Target, 50S ribosomal protein L15 from Alphaproteobacteria (possibly a single domain): MPIHRRLPKRGFVNIFRKTYVEVNIGNVQKSIDDGRIDATKPIDTASLQSAGLVGKPKDGVRLLANGDVSAKIEIHVAGASKSAISAVEKAGGSVVLPASAASE

Starting antibody Fv: VH: QVQLPESGPRLVKPSETLSLTCSVSGESITTSKYAWTWIRQHPGKGLEWIGNILYSGITNYSPSLKTRLTISIDTSKNQFYLRLNSATAADTAVYYCARQKAFTFYNGVEHSHIDVWGQGTTVTVSS VL: DIVMTQSPLSLPVTPGEPASISCRSSQSLQDYDGDNDLDWYLQKPGQSPQLLIYLPPVHFSGVPDRFSGSGSGTYFTLKISRVEAEDVGVYYCMQTLQLPFTFGQGTKVEIK

Computed backbone of the complex, before any changes:
Amino acid sequence: MPIHRRLPKRGFVNIFRKTYVEVNIGNVQKSIDDGRIDATKPIDTASLQSAGLVGKPKDGVRLLANGDVSAKIEIHVAGASKSAISAVEKAGGSVVLPASAASE
Amino acid sequence: QVQLPESGPRLVKPSETLSLTCSVSGESITTSKYAWTWIRQHPGKGLEWIGNILYSGITNYSPSLKTRLTISIDTSKNQFYLRLNSATAADTAVYYCARQKAFTFYNGVEHSHIDVWGQGTTVTVSS
Amino acid sequence: DIVMTQSPLSLPVTPGEPASISCRSSQSLQDYDGDNDLDWYLQKPGQSPQLLIYLPPVHFSGVPDRFSGSGSGTYFTLKISRVEAEDVGVYYCMQTLQLPFTFGQGTKVEIK
Repeated sequence: MPIHRRLPKRGFVNIFRKTYVEVNIGNVQKSIDDGRIDATKPIDTASLQSAGLVGKPKDGVRLLANGDVSAKIEIHVAGASKSAISAVEKAGGSVVLPASAASE
Repeated sequence: QVQLPESGPRLVKPSETLSLTCSVSGESITTSKYAWTWIRQHPGKGLEWIGNILYSGITNYSPSLKTRLTISIDTSKNQFYLRLNSATAADTAVYYCARQKAFTFYNGVEHSHIDVWGQGTTVTVSS
Repeated sequence: DIVMTQSPLSLPVTPGEPASISCRSSQSLQDYDGDNDLDWYLQKPGQSPQLLIYLPPVHFSGVPDRFSGSGSGTYFTLKISRVEAEDVGVYYCMQTLQLPFTFGQGTKVEIK
């Protein structure tokens, strides 16, 4: 993944880069099917840790689209791919991003 | 059911301000999930994205129109607006308001598809 | 600005036969997460545009299975497996990778 697009050729390092723990929607669905996540309540980092999907959360969880989701869920993550958001919404759920998505 | 009717004068004189209103019905405009968008279509030509506004007040403008363009929002009326100053014949078009998916992150706003379009209103700039 | 180029610009079709429209971008539309930030819209005669496909190959709600979107990077294709009379109109691709968002010129599909 090209992380240095538009960087100067030398002497520049992006020290503000965030580090996310990636979680695929298919693994969230499997955890729901296995009873490790209660889909009737908002899913957050604590829920994902309790289910064994996340160890140290670092700068937060980023939701990715690999696998399928069929449960109607409300999931709170630090970021998500557009495909992951689409998949959750098609199942009737929602992806809640930080309100500080800095513009508020 | 979400609808986005456009309203405003259909005839605008050259050098005057083109002003349109989009009235959002069926949902609240106060959400971080969407960018409220203006798009126009010139006679016999394709579509041109003009700009958008999030309910927080963040705006994005097409560079070609930026110097004449203001998009604003009134959350209490559930409306957003287009002002295009110094109108010319080149501004004659069908104007659409639209609901565009938006995703607000720590480092900015990302956009995706437009899932709702207004019916469009024809604005003619002529003496 | 990302330039979006559609081909063909005019596409006469016979009902029941397949149709294919291409869209090429002046730079890759693949975003950081690997998604391709491209939409397909149809504007039927006298109507507003309507969304068909986004993040190819994802169908918008209610879009018939005969429409399919594919491609990645700089080249994308919209296919109609069997054209119906209601499919006539102008098809547009649009990129949402970066501002300003830009449309292709349109492909007019009409019955011959």

The site centres on a target helix carrying K82, S83, I85, S86, E89 and K90, flanked by R62 on a strand and L97 on a loop. The antibody meets it mainly with CDR-H3, CDR-L1 and CDR-L2. Numbering is sequential along each chain, with no antibody scheme applied. All structures and effects here are computational, so a prediction decides each outcome and nothing is measured.

## Step 1

Heavy-chain F105P + light-chain D33L yields a looser predicted binder. Heavy-chain F105 rests against target G79 and L97, while light-chain D33 forms a salt bridge with target R62. The variant cannot be placed reliably. Losing either the aromatic ring or the charge could be responsible, and the starting sequence remains the working design.

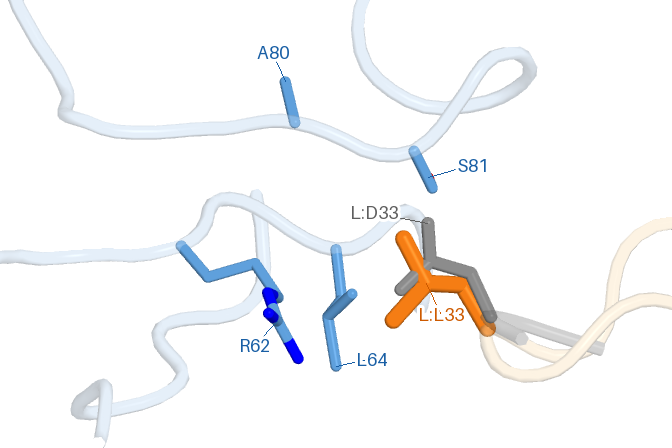
Light-chain D33L near target R62, L64 and S81, with the old side chain gray, the new one orange and target residues blue. Only one of the repeated predictions is pictured each time, with dashes for its possible hydrogen bonds; only those that persist from model to model count as bonds in the text.

## Step 2

The prediction is that light-chain V58I strengthens binding. This CDR-L2 valine sits against target K90, whereas isoleucine only grazes target S83, S86 and K90. The pose shifts, and light-chain L55 gains packing against target S83, so the extra carbon may help indirectly by reseating the loop. This becomes the working design.

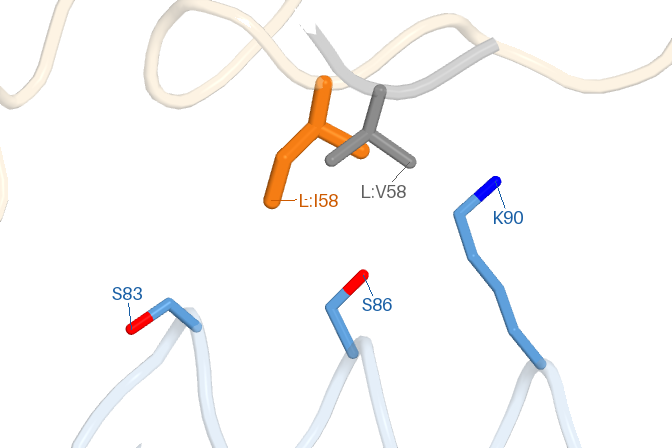
Light-chain V58I beside target S83, S86 and K90.

## Step 3

The light-chain L55E variant is predicted to engage the target far less strongly than the working design. The CDR-L2 leucine lies against target K82 and S83, and with glutamate no dependable pose emerges. An acid beside a lysine looks attractive, but lysine also has a long hydrocarbon stem, which may be what this position needs to cover.

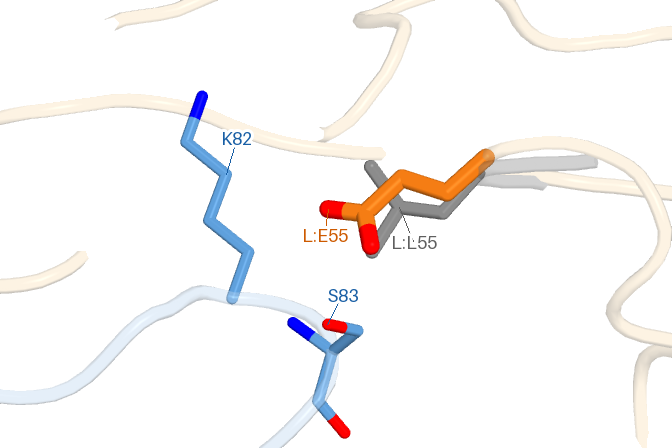
Light-chain L55E overlaid on the earlier pose, with target K82 and S83.

## Step 4

With heavy-chain Y106H + light-chain D33N, the antibody is expected to bind much more weakly. The tyrosine contacts target K18, and the aspartate pairs with target R62 while touching L64 and S81. The variant's placement is uncertain. Asparagine keeps roughly the shape of aspartate without its charge, so a lost salt bridge is plausible, though the histidine may contribute.

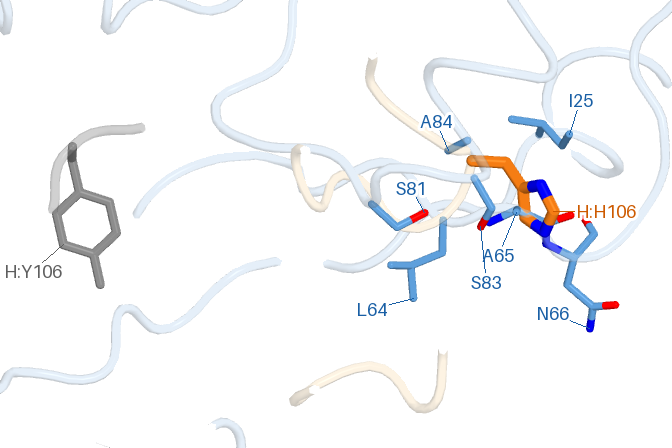
Heavy-chain Y106H overlaid on the earlier pose, with target residues including L64, N66 and S81.

## Step 5

For heavy-chain T104I + light-chain Y54D, the computed change in binding is a large decrease. The CDR-H3 threonine leans on target A99, and the framework tyrosine both hydrogen-bonds to and packs against target S86. There is no trustworthy new pose to inspect. Aspartate may be too short to replace the tyrosine, but the two substitutions cannot be separated here.

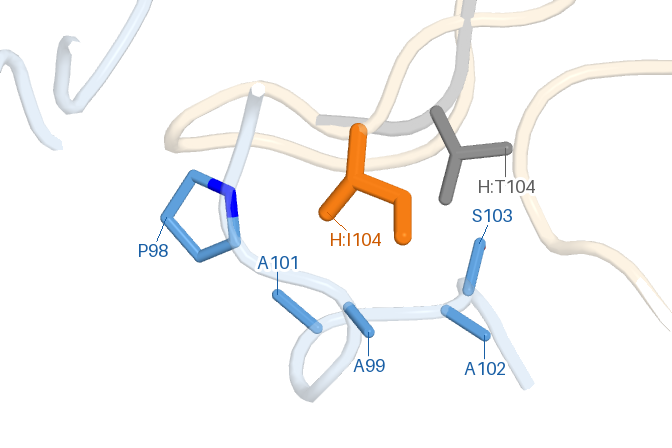
Heavy-chain T104I near target P98, A99 and A101.

## Step 6

Think of light-chain L55Y as a major downgrade to predicted binding. Leucine's fit against target K82 and S83 gives way to a complex with no well-defined arrangement. Since both glutamate and tyrosine do badly on their own, I infer that this spot prefers a compact aliphatic side chain.

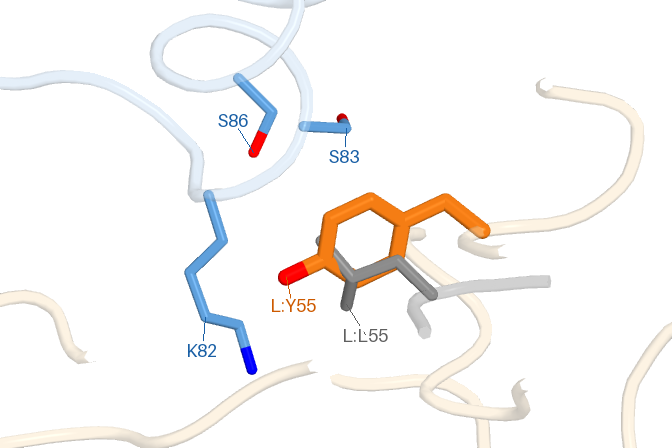
Light-chain L55Y beside target K82, S83 and S86.

## Step 7

Heavy-chain K101N + T104A gives a looser modelled binder. Heavy-chain K101 forms a salt bridge with target E89, while the shorter, neutral asparagine finds no lasting partner. At heavy-chain 104, packing against target A99 becomes faint contact with L97, S100 and A102 as the pose moves. The missing charge pair is a likely cost, although it is not tested alone.

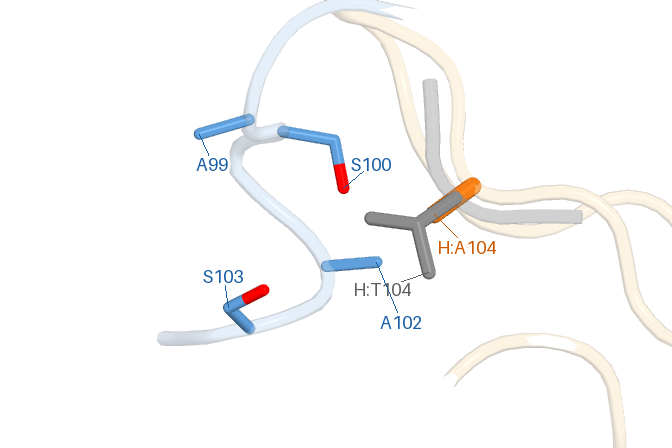
Heavy-chain T104A near target A99, S100 and A102.

## Step 8

Light-chain D35S + L55Y is predicted to weaken binding sharply. Light-chain D35, in CDR-L1, hydrogen-bonds to the backbone of target K82 and S83 and to the S83 side chain, and light-chain L55 packs against the same two residues. No reliable pose remains. L55Y is already very damaging alone, so this says little about serine.

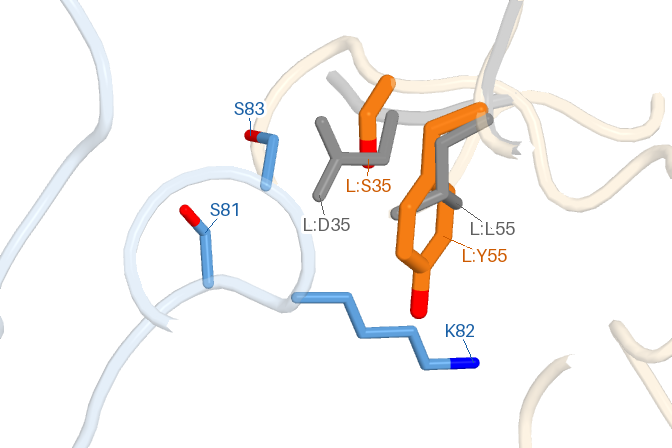
Light-chain D35S + L55Y overlaid on the earlier pose, with target S81, K82 and S83.

## Step 9

The heavy-chain Y106W + light-chain Y54E variant is modelled as engaging less strongly than the working design. In a shifted pose, tryptophan meets target F16 where tyrosine meets K18. Glutamate keeps the hydrogen bond to target S86 but lacks the ring's packing. That hints that the hydrogen bond is only part of light-chain Y54's job, though the tryptophan could also explain the drop.

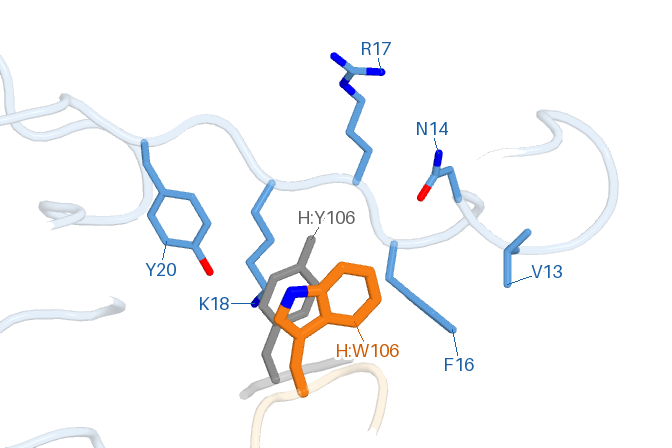
Heavy-chain Y106W with target F16, R17, K18 and Y20.

## Step 10

The antibody with light-chain D35T + L97I is expected to hold the target far less tightly. Light-chain L97, in CDR-L3, has no consistent target contact, whereas D35 makes its hydrogen bonds to target K82 and S83. The variant has no dependable placement. I suspect the aspartate, because a carboxylate suits the exposed backbone NH groups at the start of a helix, but an indirect effect of L97I remains possible.

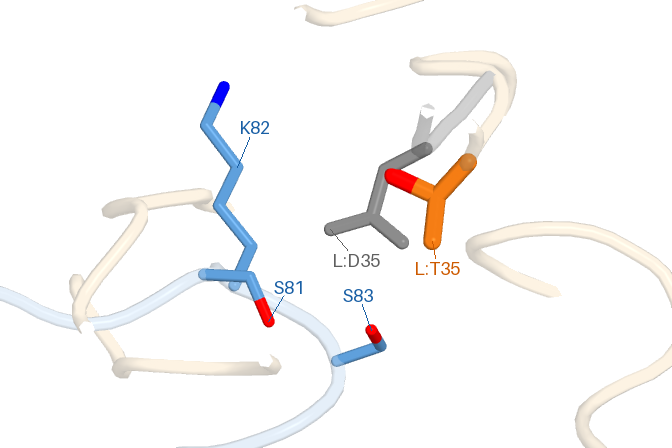
Light-chain D35T overlaid on the earlier pose, with target S81, K82 and S83.

## Step 11

For heavy-chain K101R + F103Y, the predicted change in binding is an increase. Arginine retains the salt bridge to target E89, and tyrosine retains the packing against target K82 and I85. The pose adjusts around target K82, which gains a salt bridge from light-chain D31 but loses a backbone hydrogen bond with heavy-chain H111 and packing from light-chain D37.

Both substitutions preserve the existing chemistry while altering reach, which may allow a better overall fit. Neither can be credited alone, and both enter the working design.

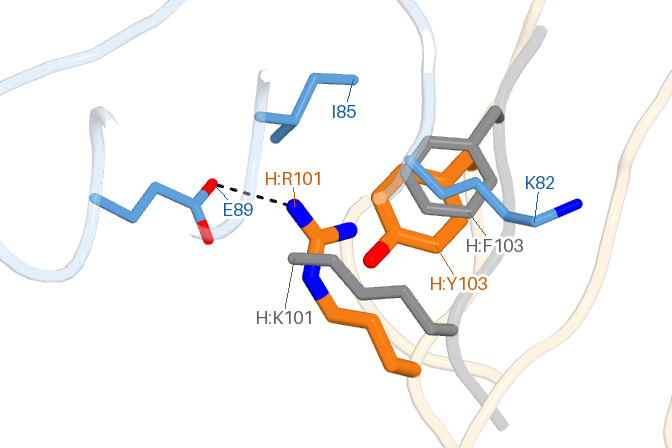
Heavy-chain K101R + F103Y with target K82, I85 and E89.

## Step 12

Think of heavy-chain T104N + Y106I as an upgrade to predicted binding. The threonine, by now only brushing target L97 and S103, becomes an asparagine that brushes S100. Isoleucine trades tyrosine's packing against target K18 for glancing contact with A99, S100 and A101. These faint contacts do not explain the gain well, though light-chain Y54 also picks up packing against target S86. Both substitutions are carried forward.

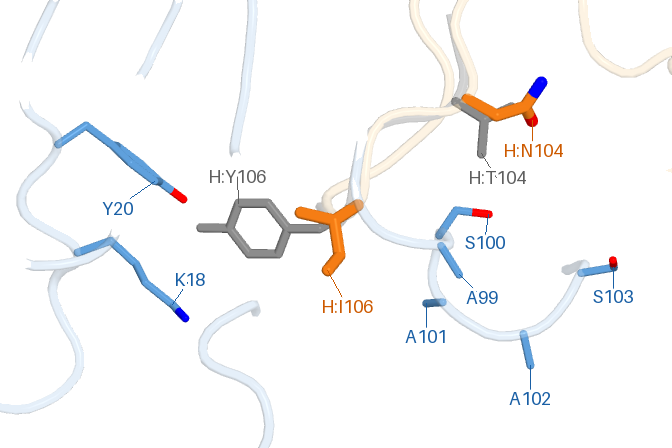
Heavy-chain T104N + Y106I with target K18, A99, S100 and A101.

## Step 13

Heavy-chain F105Y + light-chain I58V yields a looser binder in the prediction. Phenylalanine packs against target K82, I85 and L97, while tyrosine keeps only L97 and adds a hydrogen bond to the target A80 backbone. The restored valine gives up packing against target S83 and just skims S86 and K90, and light-chain Y54 loses its packing against target S86. The new hydrogen bond apparently cannot offset the lost packing. Given step 2, the reversion alone might account for this.

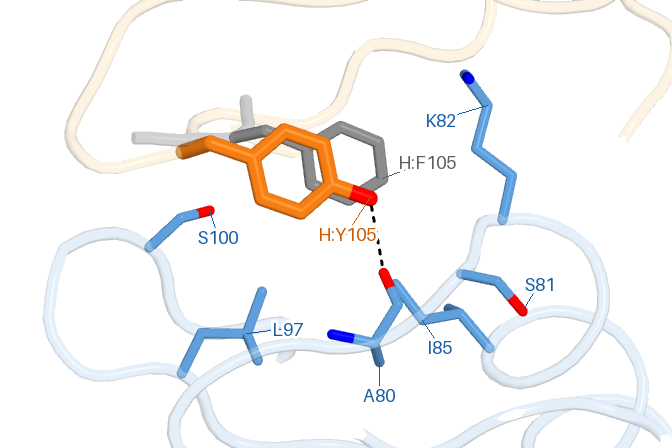
Heavy-chain F105Y with target A80, K82, I85 and L97.

## Step 14

The expectation is that heavy-chain I106F + light-chain L55Y greatly weakens binding. Phenylalanine leaves the target's A99 to A101 stretch for P2, while tyrosine still lies against target K82 and S83. In the altered pose, heavy-chain Y103 gains a hydrogen bond to target S86, light-chain Y54 loses its own, and light-chain I58 comes off target S83. The bulkier light-chain residue may be displacing its neighbours, which would fit step 6.

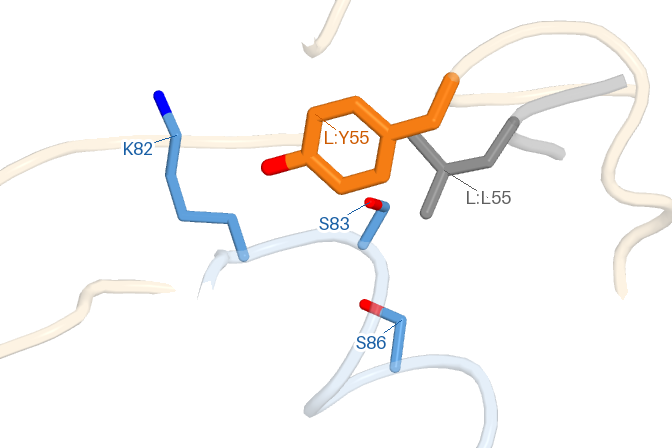
Light-chain L55Y with target K82, S83 and S86.

## Step 15

The heavy-chain I58R + light-chain Y32R variant is predicted to engage about as strongly as the working design. Neither position, in CDR-H2 and CDR-L1 respectively, holds a stable target contact before or after. The added charges probably stay clear of the interface, and they are not kept.

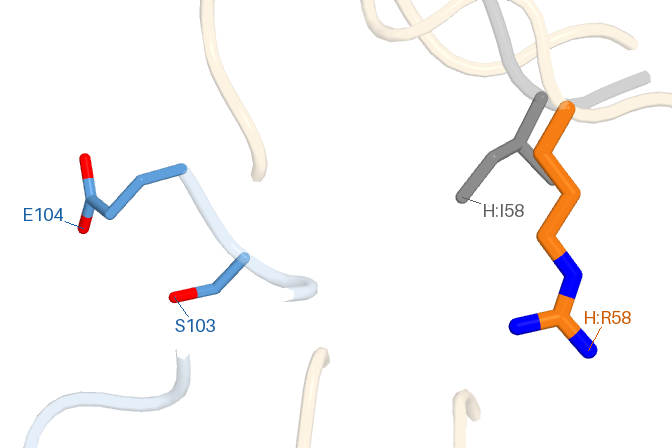
Heavy-chain I58R with target S103 and E104.

## Step 16

With heavy-chain I58R alone, the antibody is expected to bind about as well as the working design. Again, neither isoleucine nor arginine settles against the target. This suggests that step 15 is not hiding two opposing effects. The working design is unchanged.

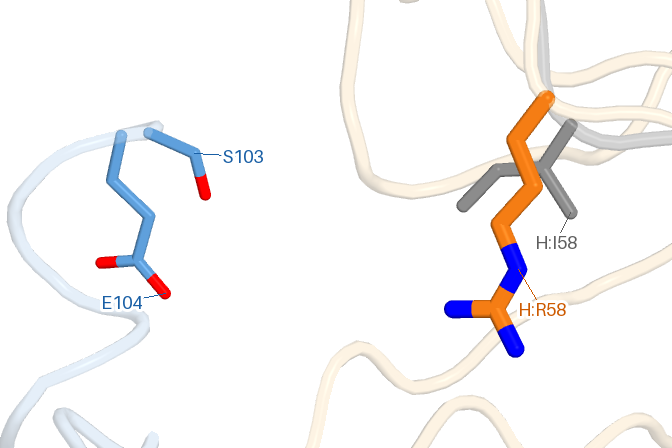
The single substitution heavy-chain I58R, with target S103 and E104.

## Step 17

For light-chain D35T + Y54D, computed binding drops steeply. The pair replaces the side chains that hydrogen-bond to target K82, S83 and S86, and the variant cannot be positioned with confidence. Each substitution also appears in an earlier large loss, but never alone, so their shares are unknown.

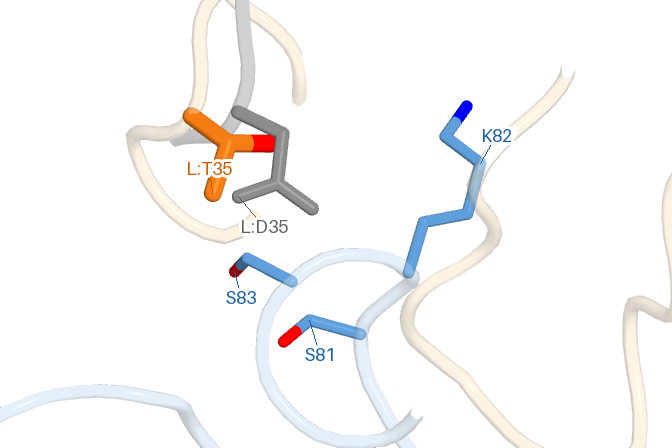
Light-chain D35T overlaid on the earlier pose, with target S81, K82 and S83.

## The resulting design

The best design is the one from step 12, which is predicted to bind far better than the start. It carries heavy-chain K101R + F103Y + T104N + Y106I and light-chain V58I.

Its sequence: VH: QVQLPESGPRLVKPSETLSLTCSVSGESITTSKYAWTWIRQHPGKGLEWIGNILYSGITNYSPSLKTRLTISIDTSKNQFYLRLNSATAADTAVYYCARQRAYNFINGVEHSHIDVWGQGTTVTVSS VL: DIVMTQSPLSLPVTPGEPASISCRSSQSLQDYDGDNDLDWYLQKPGQSPQLLIYLPPIHFSGVPDRFSGSGSGTYFTLKISRVEAEDVGVYYCMQTLQLPFTFGQGTKVEIK

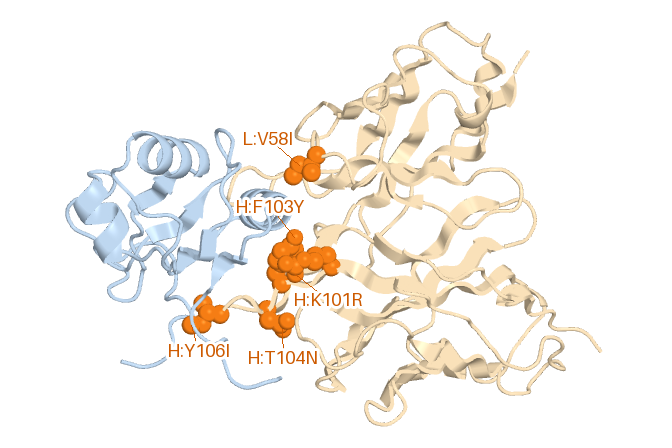
The whole final complex, with the target pale blue, the binder pale orange and side chains that differ from the start as orange spheres.

The predictions favor complementary charges around this helix. In the confidently modelled final interface, target K82 pairs with heavy-chain E110 and light-chain D31 and D37, target R62 with light-chain D33, and target E89 with heavy-chain R101. Light-chain D35 hydrogen-bonds to the start of the helix, Y54 to target S86, and H59 makes a backbone hydrogen bond with target K90.

For packing, they favor aromatic rings at heavy-chain 103 and 105 against target K82 and I85, with leucine at light-chain 55 and isoleucine at light-chain 58 beside target S83. Heavy-chain N104 and I106 help as a pair despite little contact, while arginine at heavy-chain 58 or light-chain 32 offers no evident gain.

The clearest thing to avoid is glutamate or tyrosine at light-chain 55. On the evidence of paired substitutions, the predictions also disfavor removing the acids at light-chain 33 and 35, the ring at light-chain 54, the positive charge at heavy-chain 101 or the phenylalanine at heavy-chain 105.